# Nanobody replacements at an acidic loop of a DUF3786 protein

A phenylalanine, set in a loop just after three consecutive acidic residues, marked this site on a DUF3786 domain-containing protein from Robinsoniella. All structures here were computed, and every verdict on binding came from prediction rather than measurement.

Target sequence: MEIIKNHTDNYELVYEHDRQIFLDMDFKSLALRTGLTFSDNGKYLLLPVLDKCYMVSTSDGSIYDQAHPDVEVSVHTRLLLIHYLIYAKETASVTGEEIPFHSIRGVSHFEAAFIRETIPPLKKAFEGHIDRFIQAGKALHGTICNYGDASVRLQLFPLIAITYILWEGDEEFPMNINVLFDKGITDCTHPEDVPVLGTYGAKQLIEASLSIERV

Starting nanobody: QVQLVESGGGSVQAGGSLRLSCAASGSTSSIGTMGWYRQAPGKQRELVAAIRGFGIIKYADFVKGRFTISRDNAKNTVYLQMNSLKPEDTAVYYCKARVLRNAGGIKRYDYWGQGTQVTVSS

This is the structural model for those sequences.
């Protein structure tokens, strides 16, 4: 009996609790305020994430990658998805005003950790490789923007987009990176997930850049 | 193409203040970085201050808090507020604009103003 082990971590317990909260919600109201649609006669909520789509069961809250339903979705990803579903407010919307992390109300105490987990990995991956950065953004179905030397807006969830901006190093400045969020983001998910989503989008860009090279 | 026109130079006594302006025209949407350089007679041109978007600013060490660079994107204008001026600040001040680099490896391209004289008397 060696089935053990990996079902006892604290993230799985948190996810299980939050899944029960989701199951008690009104799914029609939820779909409307989070920008989601149903499939299979209401059996699933369809949650687009970047270039992917996740299916969320309305009967038991199970989460599947639509393209790879036999592959287990990591607990860390499931937590981001379920938090979008259970913490979006009735007032959730895209304001269209993009702001830096330190200007987001209620999350400024996470800034040091956010910068540490997000900025150095992006610099390491994309310094000297602006075209690779843009290709990675396109692979994730992102929008190319006109900020800095290169910029990509990633649609993490229907109401949550995050913009990554690269400034190439030169004789005046080292390479710099900015990350922008919609001003209304804390109405669209749990505030503590905001920095995690910023880091997640950065990791997805890096992963996509590596996958482009293998093809 | 981008044209840069400096203004605000002149003569002032030591301890005084001047505000330099540099207005950009032409293809201004392509400008990413703007800055100020200076050149005293017989010396090499040196950075004074530079500014990018989103609050990214650099000052030369000799500024020591006396100068402030700012940018008005609506007017495509960069400013240099110079306070506590010293005779060693006497130089021609040049505005510089650096074009955003598009993907594809194109070398950066810089535009320069014609310069404005700043003279600080003791």
């Amino acid at each position: 009996m060696e089935i053990i082990k990996n079902h006892t971590d604290n993230y799985e317990l948190v996810y299980e609790h939050d899944r029960q909260i989701f199951l008690d919600m009104d799914f029609k109201s939820l779909a409307l305020r989070t920008g989601l649609t149903f499939s299979d006669n209401g059996k699933y909520l369809l949650l687009p994430v970047l270039d992917k789509c996740y299916m969320v069961s309305t009967s038991d809250g199970s989460i599947y990658d639509q393209a790879h339903p036999d592959v287990e979705v990591s607990v860390h990803t499931r937590l981001l998805l379920i938090h979008y579903l259970i913490y979006a407010k009735e007032t959730a919307s895209v304001t269209g005003e993009e702001i830096p992390f330190h200007s987001i109300r209620g999350v400024s105490h996470f800034e040091a950790a956010f910068i540490r987990e997000t900025i150095p990995p992006l610099k390491k991956a994309f310094e000297g490789h602006i075209d690779r950065f843009i290709q990675a953004g396109k692979a994730l179905h992102g929008t190319i923007c006109n900020y800095g030397d290169a910029s990509v807006r990633l649609q993490l969830f229907p109401l949550i987009a995050i913009t990554y901006i690269l400034w190439e190093g030169d004789e005046e400045f080292p390479m710099n990176i900015n990350v922008l969020f919609d001003k209304g983001i804390t109405d669209c998910t749990h505030p503590e997930d905001v920095p995690v989503l910023g880091t997640y989008g950065a990791k997805q860009l890096i992963e996509a850049s590596l996958s482009i090279e293998r093809v | 193409q981008v044209q840069l026109v400096e203004s605000g130079g002149g003569s002032v006594q030591a301890g005084g203040s001047l505000r330099l302006s540099c207005a950009a025209s032409g293809s201004t949407s392509s400008i990413g970085t703007m800055g100020w350089y200076r050149q005293a007679p017989g010396k090499q041109r040196e950075l004074v201050a530079a500014i990018r978007g989103f609050g990214i600013i650099k000052y030369a060490d000799f500024v020591k808090g006396r100068f402030t660079i700012s940018r008005d994107n609506a007017k495509n204008t960069v400013y240099l507020q110079m306070n506590s001026l010293k005779p060693e600040d006497t130089a021609v001040y040049y505005c510089k604009a650096r074009v955003l680099r598009n993907a594809g490896g194109i070398k950066r391209y810089d535009y320069w103003g014609q310069g404005t004289q700043v003279t600080v008397s003791s």

Numbering runs sequentially along each chain, without an antibody scheme. Every residue discussed from 130 upward is the target's, and all lower numbers are the binder's.

That phenylalanine, Phe173, followed Asp170, Glu171 and Glu172, while nearby strands supplied Trp167 and Asn176. The nanobody's second binding loop, CDR2, lay against the aromatic residues, and its third, CDR3, faced the acids. Each round made one replacement in the parent sequence, the best design up to that point.

## Round 1: Ile56Glu

The predicted effect of Ile56Glu on binding was positive. In CDR2, isoleucine had rested against the target's Phe173 and Asn176. Glutamate kept the ring contact and hydrogen-bonded to Asn176, suggesting that a polar tip suited this amide neighbour. Meanwhile, the binder's Arg52 gave up its links to Asp170 and Asn176 and bonded to the Pro174 backbone, and Asn102 gained a backbone hydrogen bond with Asp149. Glu56 was carried forward.

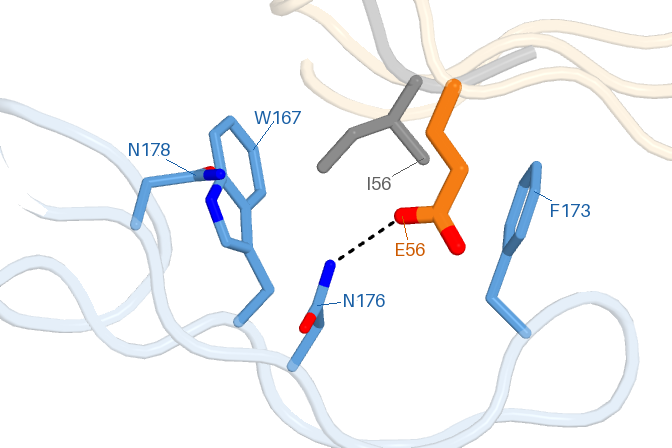
Ile56Glu beside the target's Phe173 and Asn176, with the old side chain gray, the new one orange and target residues blue. Only one of the repeated predictions is pictured each time, with dashes for its possible hydrogen bonds; the text counts only contacts that most of the models share.

## Round 2: Lys96Gly

After Lys96Gly, the predicted affinity was about the same. This CDR3 lysine had formed salt bridges with the target's Glu171 and Glu172, whereas glycine made no lasting contact. Arg98 also switched from Glu172 to Asp149. A new bridge from the binder's Lys58 to Glu172 may have compensated. The parent sequence kept lysine.

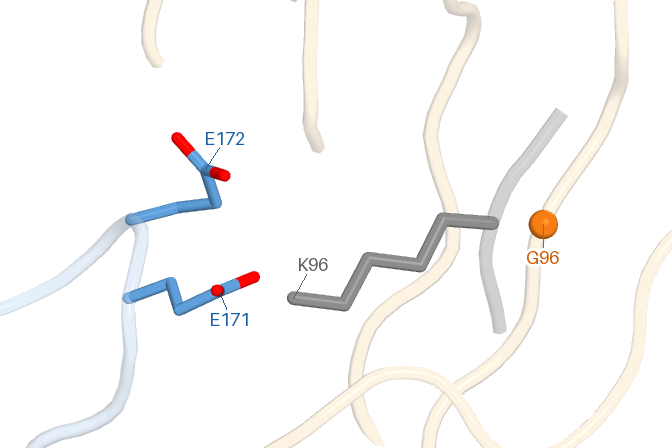
Lys96Gly with the target's Glu171 and Glu172.

## Round 3: Phe54Arg

The Phe54Arg variant showed reduced binding in the prediction. The CDR2 phenylalanine had nestled against the target's Tyr147, Ile165, Trp167, Asn178 and Leu180. Arginine retained only Trp167 and Leu180, probably because a flexible, charged chain matched this largely hydrophobic patch poorly. It was discarded.

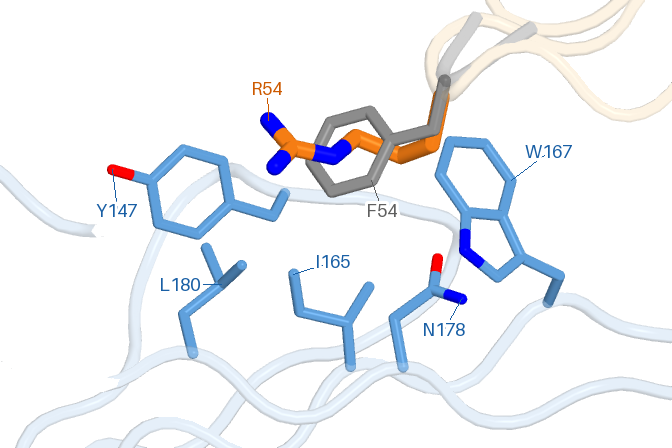
Phe54Arg with the target's Tyr147, Ile165, Trp167, Asn178 and Leu180.

## Round 4: Thr33Val

If Thr33Val were adopted, binding would be expected to stay much the same. Both similarly sized side chains touched the target's Phe173 from CDR1, so the threonine hydroxyl seemed dispensable in this parent sequence. Threonine nevertheless stayed.

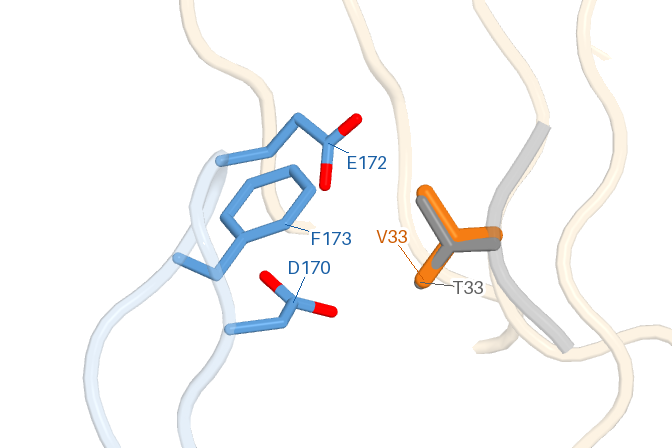
Thr33Val with the target's Asp170, Glu172 and Phe173.

## Round 5: Phe54Trp

With Phe54Trp in place, predicted binding fell. Tryptophan reached the target's Tyr147 and Trp167 but lost Ile165, Asn178 and Leu180. Together with the arginine result, this suggested that the patch selected for phenylalanine's size and shape, and that being aromatic was not enough. Phe54 remained.

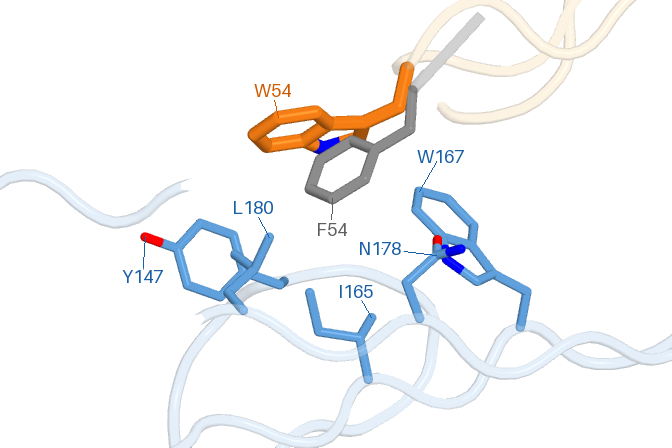
Phe54Trp with the target's Tyr147, Ile165, Trp167, Asn178 and Leu180.

## Round 6: Arg52Thr

Arg52Thr greatly weakened predicted binding. From CDR2, arginine had lain against the target's Trp167 and Phe173 while hydrogen-bonding to the backbone of Glu168 and Pro174. Threonine was presumably too short to do both jobs, although the variant could not be placed reliably on the target, leaving its contacts unknown. It was dropped.

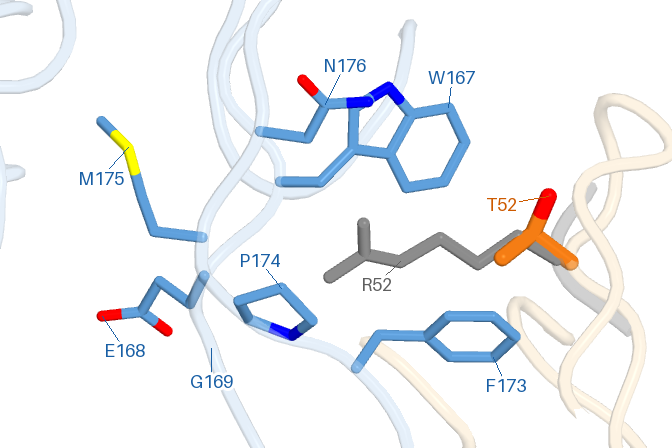
Arg52Thr laid onto the parent's pose, with the target's Trp167, Glu168, Phe173 and Pro174.

## Round 7: Arg52Phe

The computed effect of Arg52Phe on binding was strongly negative. Again, no trustworthy arrangement of the complex emerged. A phenyl ring could in principle meet the target's aromatics but cannot donate hydrogen bonds to its backbone, so both results pointed to arginine's combination of reach and polarity. Arg52 was retained.

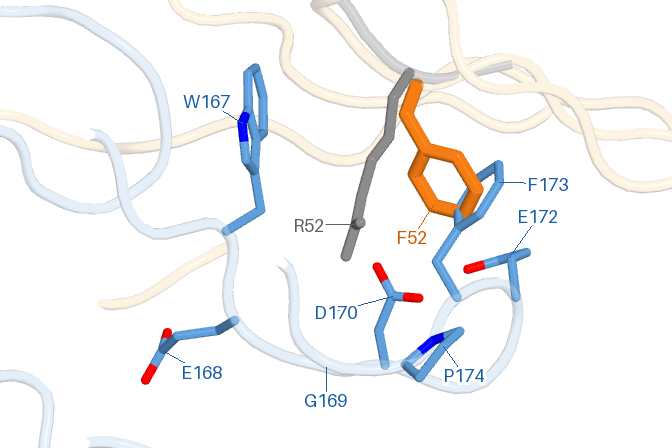
Arg52Phe laid onto the parent's pose, with the target's Trp167, Glu168, Phe173 and Pro174.

## Round 8: Arg108Phe

After Arg108Phe, the modelled affinity was lower. This CDR3 position traded a salt bridge with the target's Glu168 for packing against Ile130, Asp149 and Glu168. Although other contacts appeared, the binder's Leu100 left Gly148 and Trp167, and Arg98 lost Glu172. Covering acids with a nonpolar ring may have cost more than the packing returned. Arginine stayed.

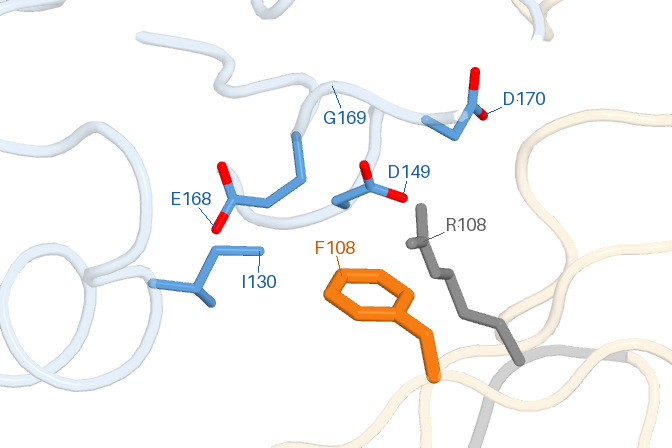
Arg108Phe with the target's Ile130, Asp149 and Glu168.

## Round 9: Gly53Asn

The Gly53Asn variant showed sharply reduced predicted binding. Either residue only grazed the target's Trp167, but the CDR2 neighbours suffered: Arg52 lost its bond to Pro174, and Phe54 lost Asn178. These small losses did not fully explain so large a drop. Perhaps glycine allowed a backbone shape that positioned both neighbours. It was kept.

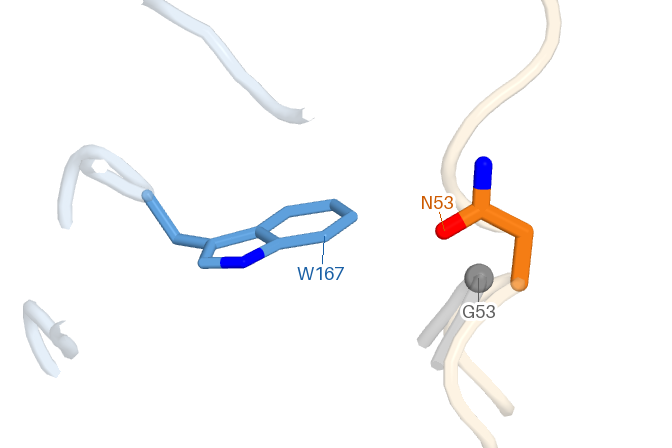
Gly53Asn with the target's Trp167.

## Round 10: Lys96Leu

If Lys96Leu were adopted, predicted binding would be essentially untouched. Leucine gave up both salt bridges and merely brushed the target's Glu172. As with glycine, the result suggested that these bridges brought little net benefit, as can happen when charges must shed water to pair. The parent sequence was unchanged.

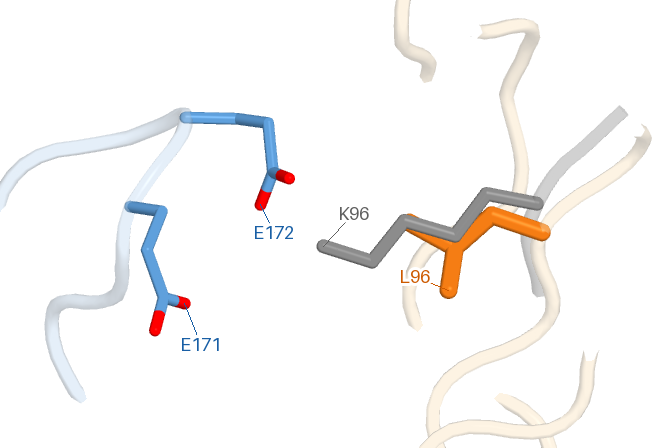
Lys96Leu with the target's Glu171 and Glu172.

## Round 11: Asp110Arg

With Asp110Arg in place, predicted binding rose. The CDR3 aspartate had held a negative charge near the target's Glu171, whereas arginine lay against that glutamate and formed a salt bridge. Turning repulsion into attraction was the likeliest explanation. In addition, the binder's Thr33 gained a hydrogen bond to Asp170 and contact with Glu172, while Arg98 moved a bridge from Glu172 to Asp149. Arg110 joined Glu56 in the parent sequence.

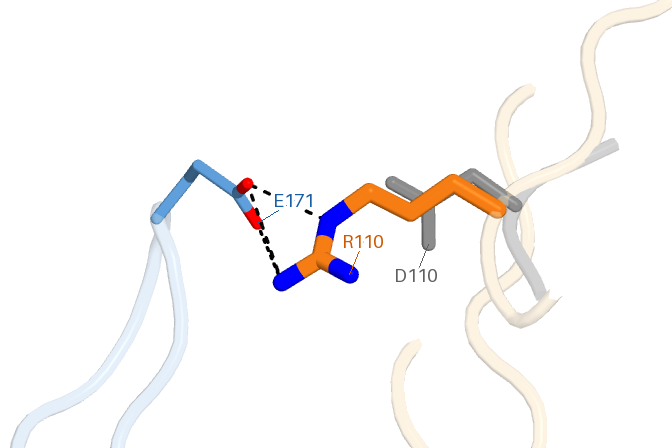
Asp110Arg with the target's Glu171.

## Round 12: Arg98Ile

Arg98Ile weakened computed binding. This CDR3 arginine had bridged the target's Asp149 and Asp170, but isoleucine only leaned on Asp170. The binder's Arg101 also lost its hold on Ile130 and Asp149. A positive charge between the two acids appeared useful, and Arg98 stayed.

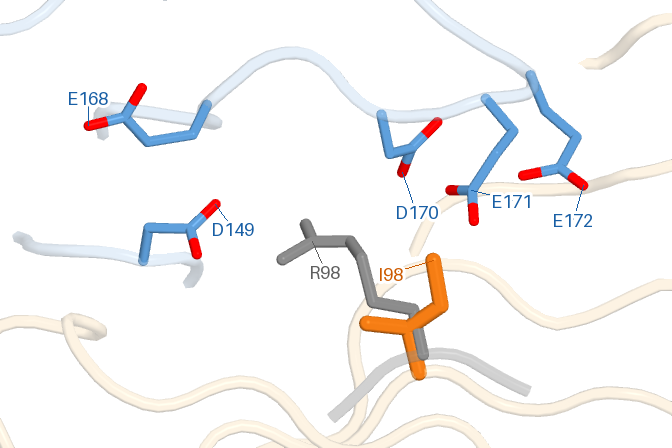
Arg98Ile with target acids including Asp149 and Asp170.

## Round 13: Ile57Pro

The predicted effect of Ile57Pro on binding was negative. Isoleucine had only skimmed the target's Phe173, and proline made no consistent contact. The binder's Glu56 also lost its packing against Phe173, as did Arg101 against Glu168. Proline's constrained backbone may have distorted CDR2, and it was rejected.

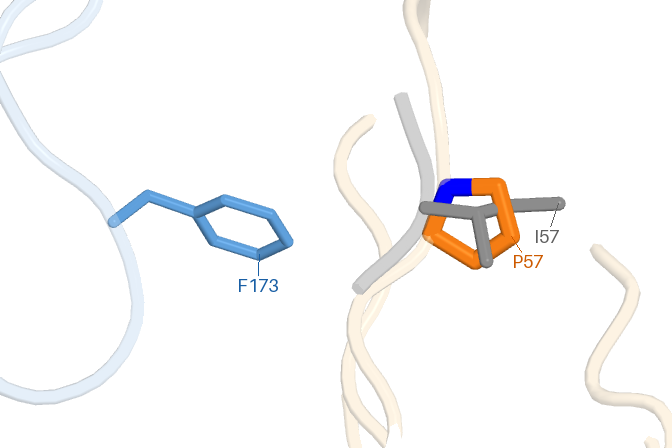
Ile57Pro with the target's Phe173.

## Round 14: Ile57Thr

After Ile57Thr, the expected affinity was about the same. Threonine preserved the glancing contact with the target's Phe173, supporting the idea that backbone geometry mattered more here than hydrophobicity. The parent sequence kept isoleucine.

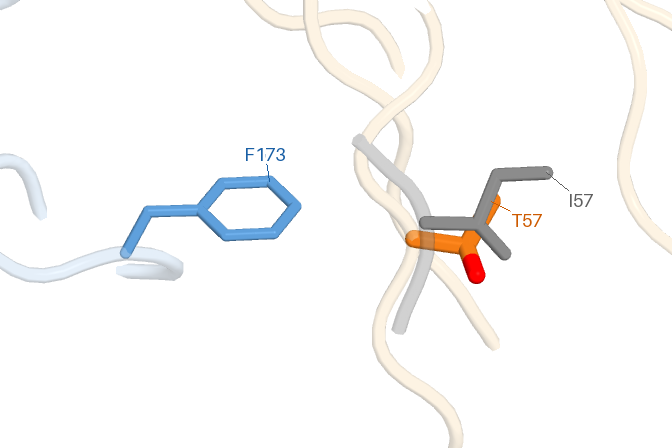
Ile57Thr with the target's Phe173.

## Round 15: Arg101Met

The Arg101Met variant showed essentially unchanged modelled binding. Methionine lost this CDR3 position's salt bridge to the target's Glu168 but preserved packing against Ile130, Asp149 and Glu168, along with the hydrogen bond from its own backbone to Asp149. A long, uncharged chain apparently sufficed, though it was not carried forward.

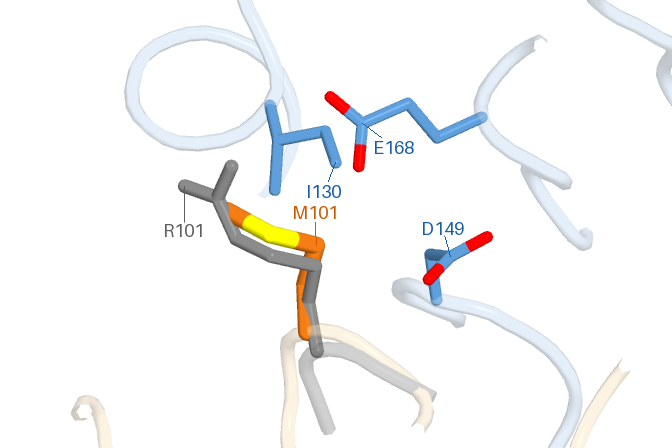
Arg101Met with the target's Ile130, Asp149 and Glu168.

## Ile56Glu with Asp110Arg

The best design combined Ile56Glu and Asp110Arg and was predicted to bind far better than the starting nanobody.

Final sequence: QVQLVESGGGSVQAGGSLRLSCAASGSTSSIGTMGWYRQAPGKQRELVAAIRGFGEIKYADFVKGRFTISRDNAKNTVYLQMNSLKPEDTAVYYCKARVLRNAGGIKRYRYWGQGTQVTVSS

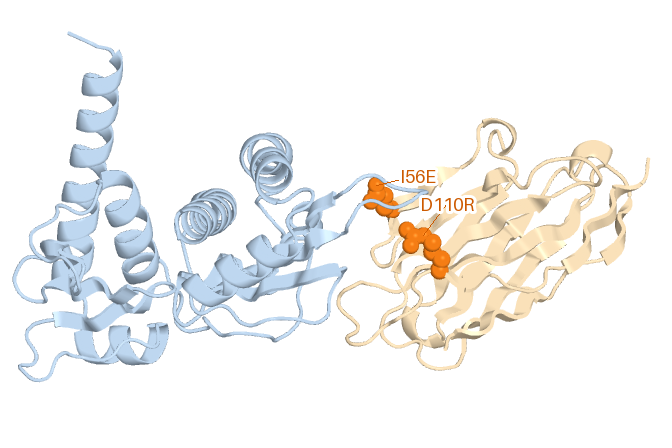
The final complex, with the target pale blue, the binder pale orange and the Glu56 and Arg110 side chains as orange spheres.

## What the target wanted

In CDR2, the predictions favored arginine at 52 to span the target's Trp167, Phe173 and loop backbone, glycine at 53, and phenylalanine at 54 for the hydrophobic patch. Glutamate at 56 supplied a hydrogen-bond partner for Asn176. In CDR3, they favored arginines at 98, 108 and 110, facing the target's acids.

Not every salt bridge mattered equally: position 96 tolerated glycine or leucine, and 101 tolerated methionine. Valine at 33 and threonine at 57 were also neutral. The predictions argued against short or nonpolar substitutes for Arg52, asparagine at 53, larger or charged residues at 54, proline at 57, hydrophobic replacements at 98 or 108, and a negative charge beside the target's Glu171.